# Fitting a helical minibinder to an Acidianus DUF1854 protein

A site that mixes nonpolar side chains with charged groups and exposed backbone poses a double problem: a binder must cover the greasy surface closely without stranding polar atoms away from water. The DUF1854 domain-containing protein from Acidianus presented such a site, spread over helices, strands and loops. All structures and binding outcomes described here were computed rather than measured.

Target sequence: MVLEKYIKKLNIINNLNVIKINTDNTIDISVNGKIYKNMKIVKPFPISRPEIIMLVNNDIVFTLKDYRDNKILNDVVSKIYFTPKIIKILSLDTSGDEFIWKVETNYGTTEITTRGRSSVMRFENRIVIIDTSDIVYEIEDISKIDKKSRKLIENII

Starting binder sequence: DREYRKRIRDIRNMLSGARNQRDYYRRRAGGSRLNNFIVRVFERIIAMLQAYLAEVQEEYREYRARKRQQ

Backbone model:
Amino acid sequence: MVLEKYIKKLNIINNLNVIKINTDNTIDISVNGKIYKNMKIVKPFPISRPEIIMLVNNDIVFTLKDYRDNKILNDVVSKIYFTPKIIKILSLDTSGDEFIWKVETNYGTTEITTRGRSSVMRFENRIVIIDTSDIVYEIEDISKIDKKSRKLIENII
Amino acid sequence: DREYRKRIRDIRNMLSGARNQRDYYRRRAGGSRLNNFIVRVFERIIAMLQAYLAEVQEEYREYRARKRQQ
Repeated sequence: MVLEKYIKKLNIINNLNVIKINTDNTIDISVNGKIYKNMKIVKPFPISRPEIIMLVNNDIVFTLKDYRDNKILNDVVSKIYFTPKIIKILSLDTSGDEFIWKVETNYGTTEITTRGRSSVMRFENRIVIIDTSDIVYEIEDISKIDKKSRKLIENII
Repeated sequence: DREYRKRIRDIRNMLSGARNQRDYYRRRAGGSRLNNFIVRVFERIIAMLQAYLAEVQEEYREYRARKRQQ
């Protein structure tokens, strides 16, 4: 409730019409009959409230509290906010100042580097990891991941 | 009691995400008017969440004080 009061200053809108998806992944939109071109899609809380987006350009901000019901936005946001899903943890080295992970994702196998435990967040069974390049990785449900992977991560979650 | 602690944790998580986004755009702000504007938007969001967190923490302290008198 009080949170809504604070985000109200971000020009919260209930709906918009997508007119065009541009090649640079900006969009042209219509809000209350007025057209806004080349709006950049930005997630203000990509980890805790990934359903919220802002549309930003020309010193204008619009905020949509949940984009997921808009099929066009859902498709565009998925391209822009690449969030690989970790299927398996192959190795995890926590011996240094930074953690080194080798992971299997739905987009392939990759190595990620994180700034220690503070870059690993748990939301019930969902685990979110932010690497040093600010790429967000996600374990959708830790209870369903294989035993080896769970053992590797158990001491840091 | 549990409800207040959850609210505080949720706000802290939102702050962490917003700070990460601010830092991302700050590193990319050189020569980009848009990215500089995005940084300022995130600075406003962070300030608003800090104020909200302080408000919720005060409510929690008041709640605990009332509960001790019962």

The 70-residue binder engaged the target through two helices. The first lay mainly against the target loop containing Phe45 and Pro46. The second ran from the target's strand residues Val56 and Met54 to its helical residues Leu3 and Tyr6. Each candidate carried one substitution in the best design so far, and that substitution was kept only if predicted binding improved.

## 1. Q21W

Gln21, on the binder's first helix, rested against the target's Pro46. Replacing it with tryptophan brought a large predicted loss.

Trp21 hydrogen-bonded to the backbone of target Lys43 and touched Pro44, but binder Ala18, Tyr25 and Phe37 lost their respective contacts with target Phe45, Val42 and Val61. Accommodating the bulky indole probably disturbed more packing than it supplied.

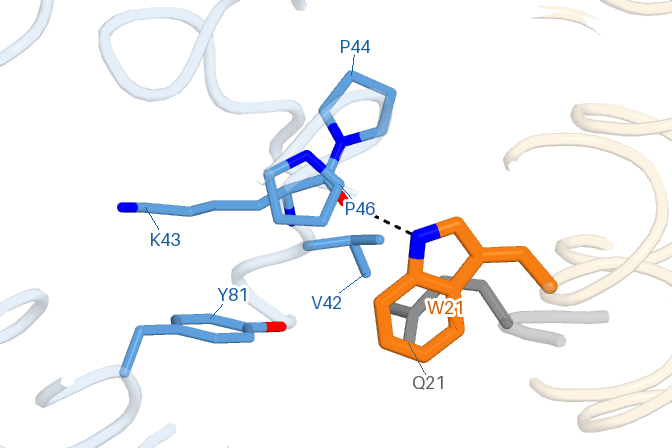
Q21W near target Lys43, Pro44 and Pro46, with the old side chain gray, the new one orange and target residues blue. Each close-up shows one of several predicted models, with close polar atoms joined by dashes; the discussion ignores those that don't recur across predictions.

## 2. I38Q

This candidate put glutamine in place of Ile38, a second-helix residue that lay against target Lys40 and Val56. Predicted affinity decreased sharply.

No reliable pose emerged, so the new contacts were unknown. A polar amide was plausibly a poor replacement for a branched hydrocarbon beside valine and the aliphatic stem of lysine.

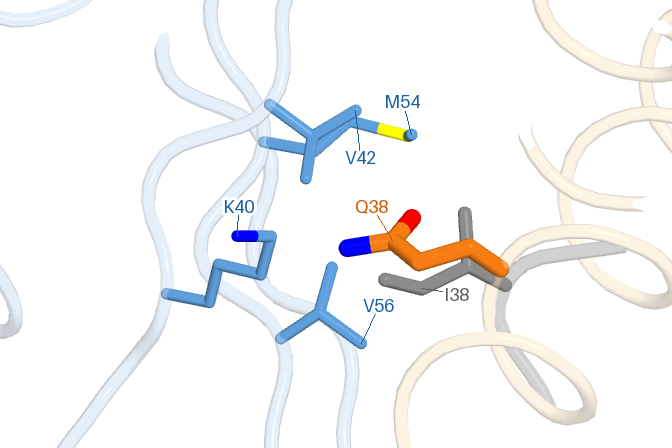
I38Q laid onto the earlier design's pose, with target Lys40, Val42, Met54 and Val56.

## 3. F42Q

The ring of Phe42, on the second helix, covered target Val42, Pro44 and Met54. With glutamine there, the candidate was predicted to bind worse.

The binder shifted, and Gln42 only grazed target Lys43, Pro44 and Pro46. Binder Asn20 gained hydrogen bonding to target Asp134, while Ala18 and Tyr25 lost their packing. The new polar contacts apparently could not replace a ring seated on a nonpolar patch.

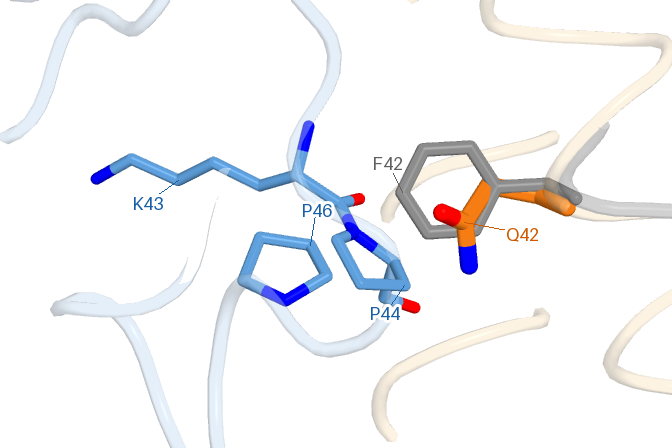
F42Q with the old binder laid onto the new pose, beside target Lys43, Pro44 and Pro46.

## 4. I45F

Binder Ile45, which sat on the second helix among target Leu10, Phe45 and Met54, became phenylalanine. The substitution was predicted to impair binding severely.

The new ring kept those partners and added target Pro44, while binder Phe37 lost Val61. These contacts did not explain so large a loss, although a rigid ring may have crowded a space suited to isoleucine.

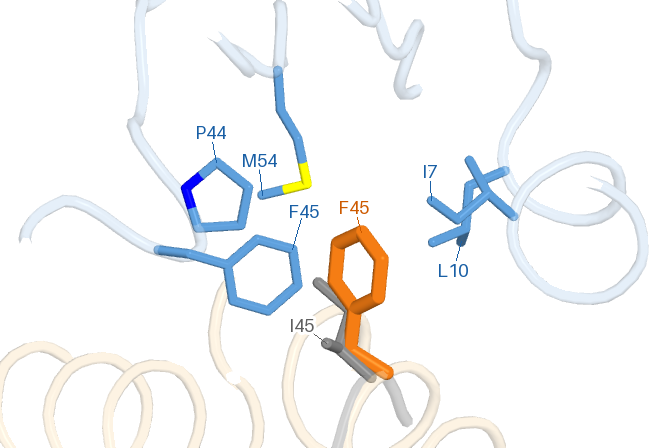
I45F among target Ile7, Leu10, Pro44, Phe45 and Met54.

## 5. E55N

Farther along the second helix, Glu55 hydrogen-bonded to target Tyr6. When it was changed to asparagine, predicted binding was greatly reduced.

The candidate could not be placed on the target with confidence. A shorter, neutral side chain may have failed to reach the tyrosine hydroxyl, and asparagine is also less favorable in a helix than glutamate.

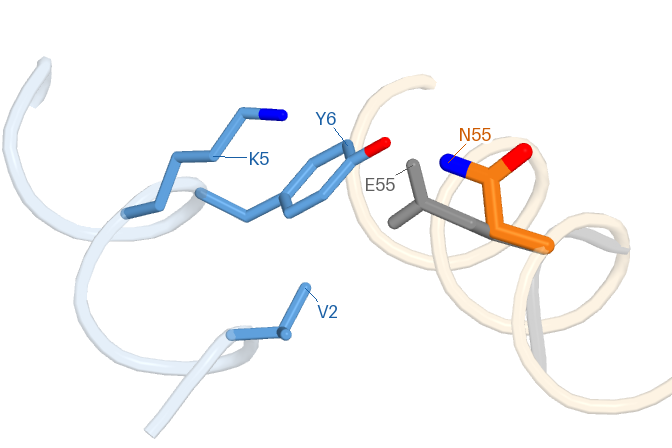
E55N overlaid on the earlier design's pose, near target Val2, Lys5 and Tyr6.

## 6. A18R

Arginine replaced Ala18, whose methyl group on the first helix touched target Phe45. The result was a large predicted loss.

Arg18 lay against target Pro44 and Phe45 and hydrogen-bonded to the Pro44 backbone. Binder Leu34 and Phe37 gained contacts around target Asn58, but Gln21 lost Pro46 and Leu49 lost Phe45. The long side chain probably disrupted a close fit around the loop.

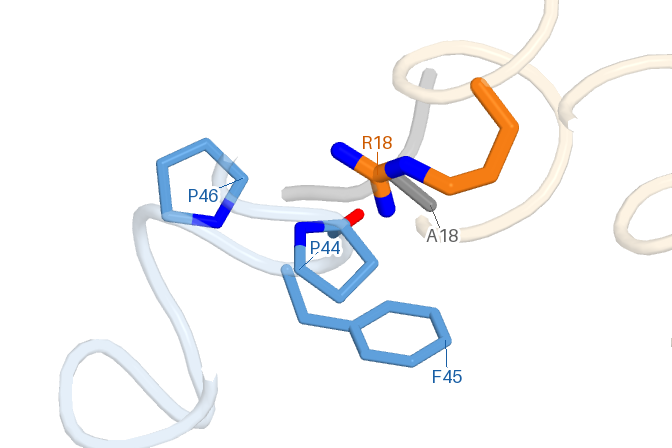
A18R beside target Pro44, Phe45 and Pro46.

## 7. M14A

Met14 reached from the first helix to target Leu3 and Phe45. Trimmed to alanine at this position, the binder was predicted to bind much worse.

Ala14 still touched Phe45 but no longer reached Leu3, and the hydrogen bond from binder Glu55 to target Tyr6 disappeared. Methionine's flexible, nonpolar length seemed to help bridge the target's helix and loop.

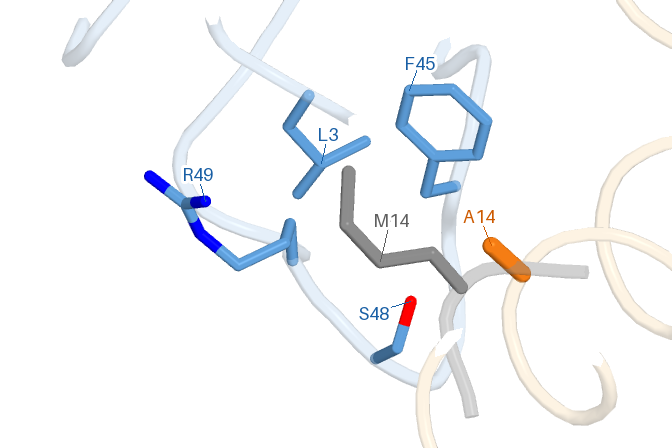
M14A with target Leu3, Phe45, Ser48 and Arg49.

## 8. V41Y

On the second helix, Val41 met the target's strand residues Met54 and Val61. Tyrosine was substituted, and predicted affinity decreased steeply.

Modelling gave no dependable arrangement of the complex. The likeliest difficulty was size, since a phenol ring needs far more room than valine and could have held the helix away from the strands.

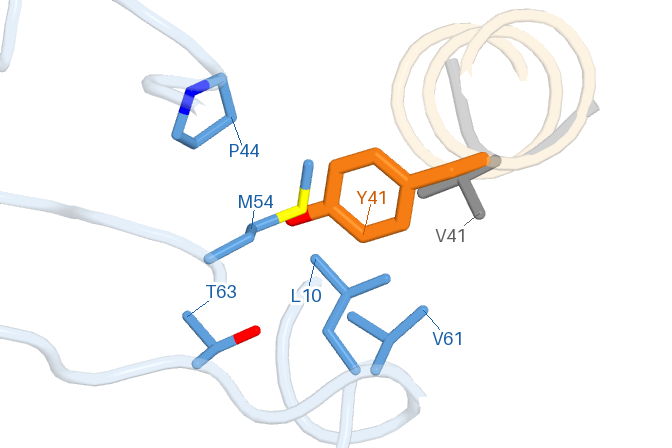
V41Y laid onto the earlier design's pose, among target Leu10, Pro44, Met54, Val61 and Thr63.

## 9. L49K

Leu49, a second-helix neighbor of target Phe45, was exchanged for lysine. This was predicted to impair binding greatly.

The resulting pose was too uncertain to interpret. Lysine would have brought a charge to a nonpolar contact, where the cost of shedding water was unlikely to be repaid.

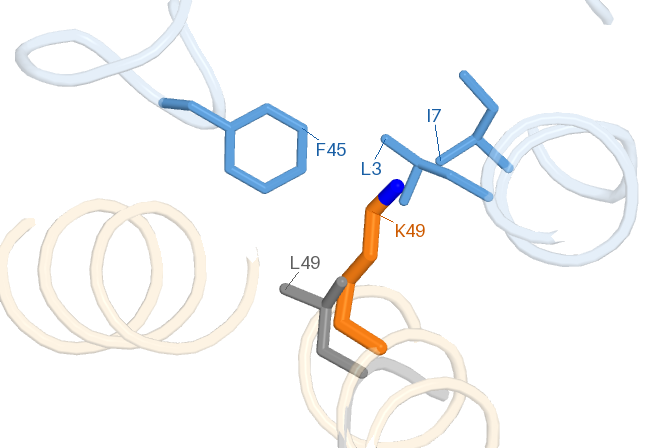
L49K superimposed on the earlier design's pose, with target Leu3, Ile7 and Phe45.

## 10. M14H

Histidine took the place of binder Met14, between target Leu3 and Phe45. Predicted binding was reduced, and the starting sequence remained the best design so far.

His14 kept both partners and hydrogen-bonded to target Ser48, although binder Glu55 again lost its bond to Tyr6. Retaining Leu3 may explain why the penalty was milder than with alanine, while the polar ring apparently fitted less well than methionine.

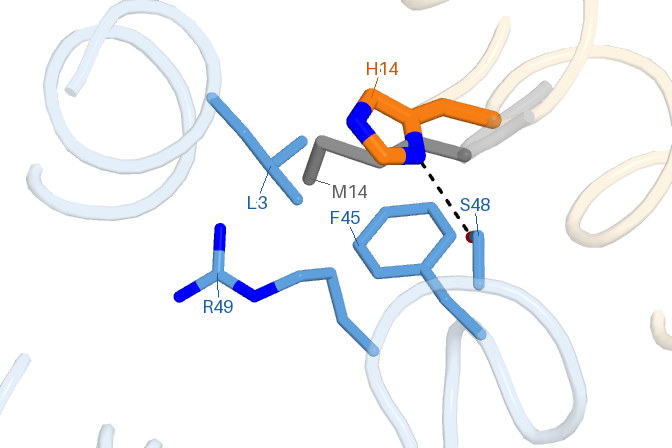
M14H near target Leu3, Phe45, Ser48 and Arg49.

## 11. Y25W

Tyr25, on the first helix, lay over the target's strand residues Lys40 and Val42. Changing it to tryptophan produced a predicted gain, and this candidate became the best design so far.

Trp25 kept the same partners. On the second helix, Arg33 now touched target Asn58, while Leu34 met Asn57 and hydrogen-bonded through its backbone to Asn58. The broader ring probably covered the strand more fully and may have helped settle the neighboring helix.

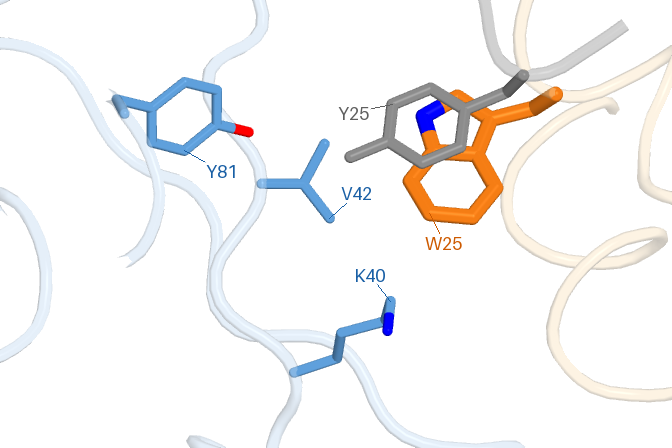
Y25W with target Lys40, Val42 and Tyr81.

## 12. S16R

In the design carrying Y25W, arginine replaced Ser16, a first-helix residue with no persistent target contact. Predicted affinity increased, and both substitutions were carried forward.

Arg16 lay along target Ile47 and Met121 and hydrogen-bonded to the Ser118 backbone. Binder Asn20 also engaged target Ile130 and the Asp134 backbone, although Arg33 and Phe37 lost touch with Asn58. Arginine appeared to span a gap that serine could not, offering its stem to nonpolar side chains and its tip to the backbone.

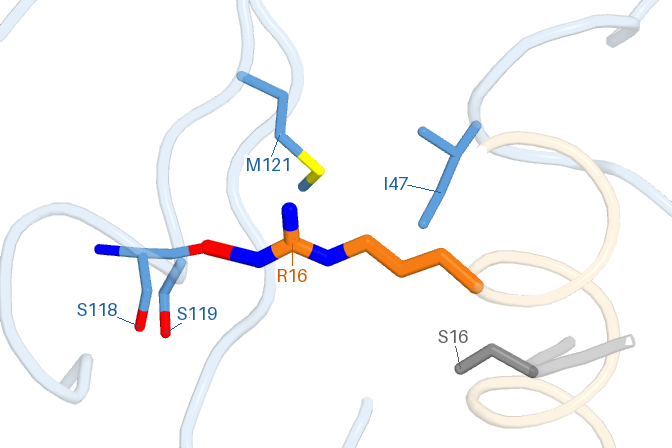
S16R beside target Ile47, Ser118, Ser119 and Met121.

## 13. I38S

Binder Ile38, which rested on target Val56 in the best design so far, became serine. The candidate was predicted to bind far worse.

Ser38 hydrogen-bonded to target Lys40 but left Val56. Among other rearrangements, binder Trp25 lost Lys40, Arg16 lost Ile47 and Ala18 lost Phe45. Together with the glutamine result, this suggested that the position needed nonpolar bulk more than a hydrogen bond.

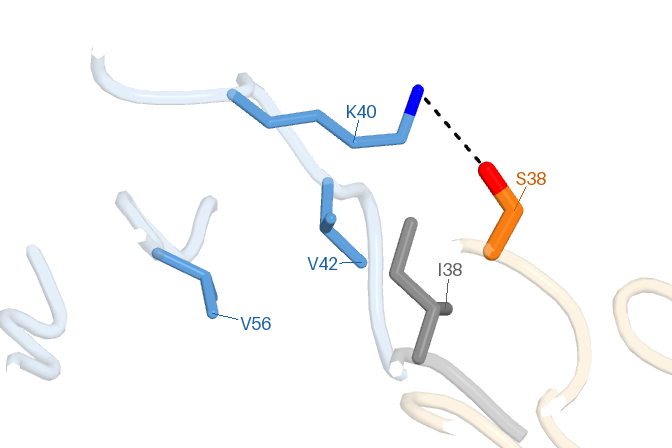
I38S near target Lys40, Val42 and Val56.

## 14. F42K

Lysine was substituted for binder Phe42, the ring against target Val42, Pro44 and Met54. A large predicted loss followed.

No trustworthy pose was obtained. As with glutamine, removing the ring probably left a hydrophobic patch poorly covered, and burying a charge could have added to the cost.

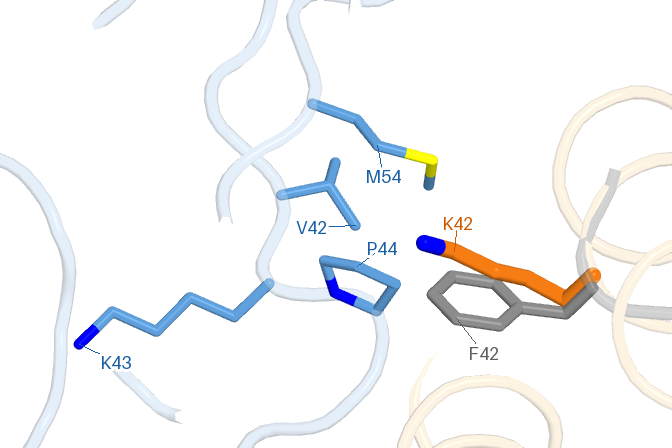
F42K laid onto the earlier design's pose, with target Val42, Lys43, Pro44 and Met54.

## 15. Y52L

Tyr52, on the second helix, touched Val2 and Leu3 near the target's amino terminus. With leucine in its place, predicted binding was essentially unchanged, so tyrosine was retained.

Leu52 contacted only Leu3. Nonpolar contact with that residue seemed sufficient, with little owed to the aromatic ring or its hydroxyl.

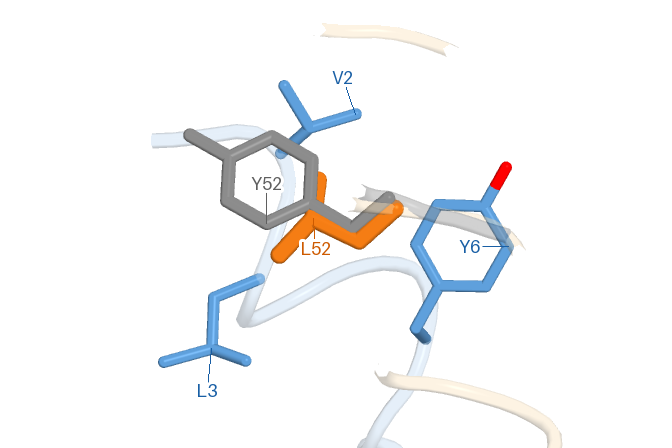
Y52L beside target Val2, Leu3 and Tyr6.

## 16. Q21D

Binder Gln21, still against target Pro46, was changed to aspartate. Predicted affinity decreased markedly.

The binder adopted a different pose, in which Asp21 touched target Phe45 and Ile47 and hydrogen-bonded to the Ile47 and Ser48 backbone and the Ser48 side chain. Satisfying the short carboxylate may have come at the expense of the wider interface. As with tryptophan, new hydrogen bonding accompanied loss of the Pro46 contact.

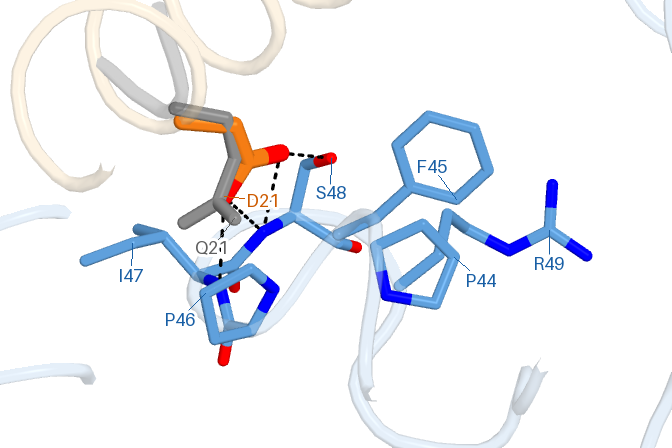
Q21D with the old binder laid onto the new pose, along target residues Pro44 to Arg49.

## 17. N13H

Asn13, on the first helix, leaned on the target's strand residue Phe123. Histidine at this position was predicted to impair binding strongly and was not kept.

His13 still touched Phe123, and binder Trp25 regained target Val42. The contacts offered no clear explanation for the loss.

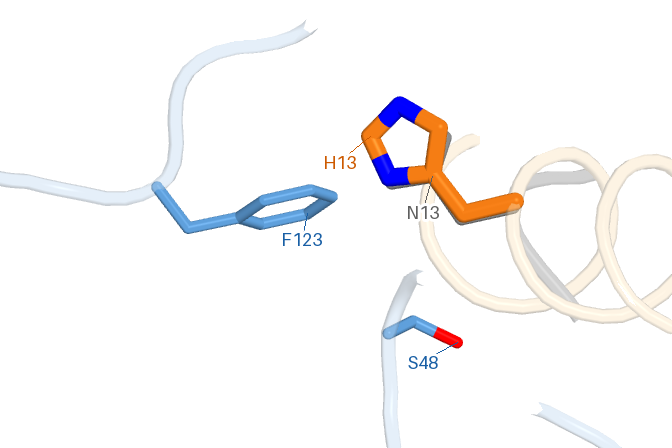
N13H with target Ser48 and Phe123.

## What the target asks of a binder

The best design overall was candidate 12, which combined Y25W and S16R. It was predicted to bind far better than the starting design, and its interface was modelled with confidence.

Final binder sequence: DREYRKRIRDIRNMLRGARNQRDYWRRRAGGSRLNNFIVRVFERIIAMLQAYLAEVQEEYREYRARKRQQ

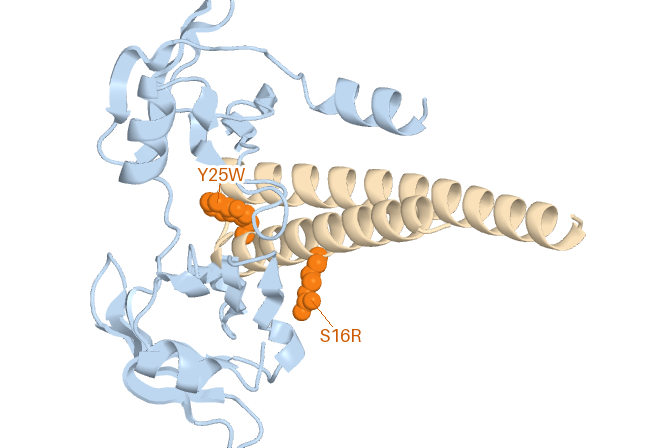
The final complex, with the target pale blue, the binder pale orange and the substituted Arg16 and Trp25 side chains as orange spheres.

The predictions favored a closely fitted nonpolar core. On the binder's second helix, this meant branched aliphatic residues at Ile38, Val41, Ile45 and Leu49 and an aromatic ring at Phe42, together covering the target around Phe45, Met54 and Val56. On the first helix, they favored flexible Met14, small Ala18 and neutral Gln21 against the target loop. Binder Asn13 and Glu55 were each preferred to the one alternative tried, although the Glu55 hydrogen bond was absent from the final model. Position 52 accepted either tyrosine or leucine.

The predicted gains lay beside this core: a broad aromatic side chain at binder position 25 over target Lys40, and a long hydrogen-bond donor at position 16 reaching target Ile47, Met121 and the Ser118 backbone. The predictions disfavored polar or charged replacements in the core, shortening binder Met14, and extra bulk at binder positions 18, 21, 41 and 45. A new hydrogen bond generally did not compensate for disturbing the existing nonpolar fit.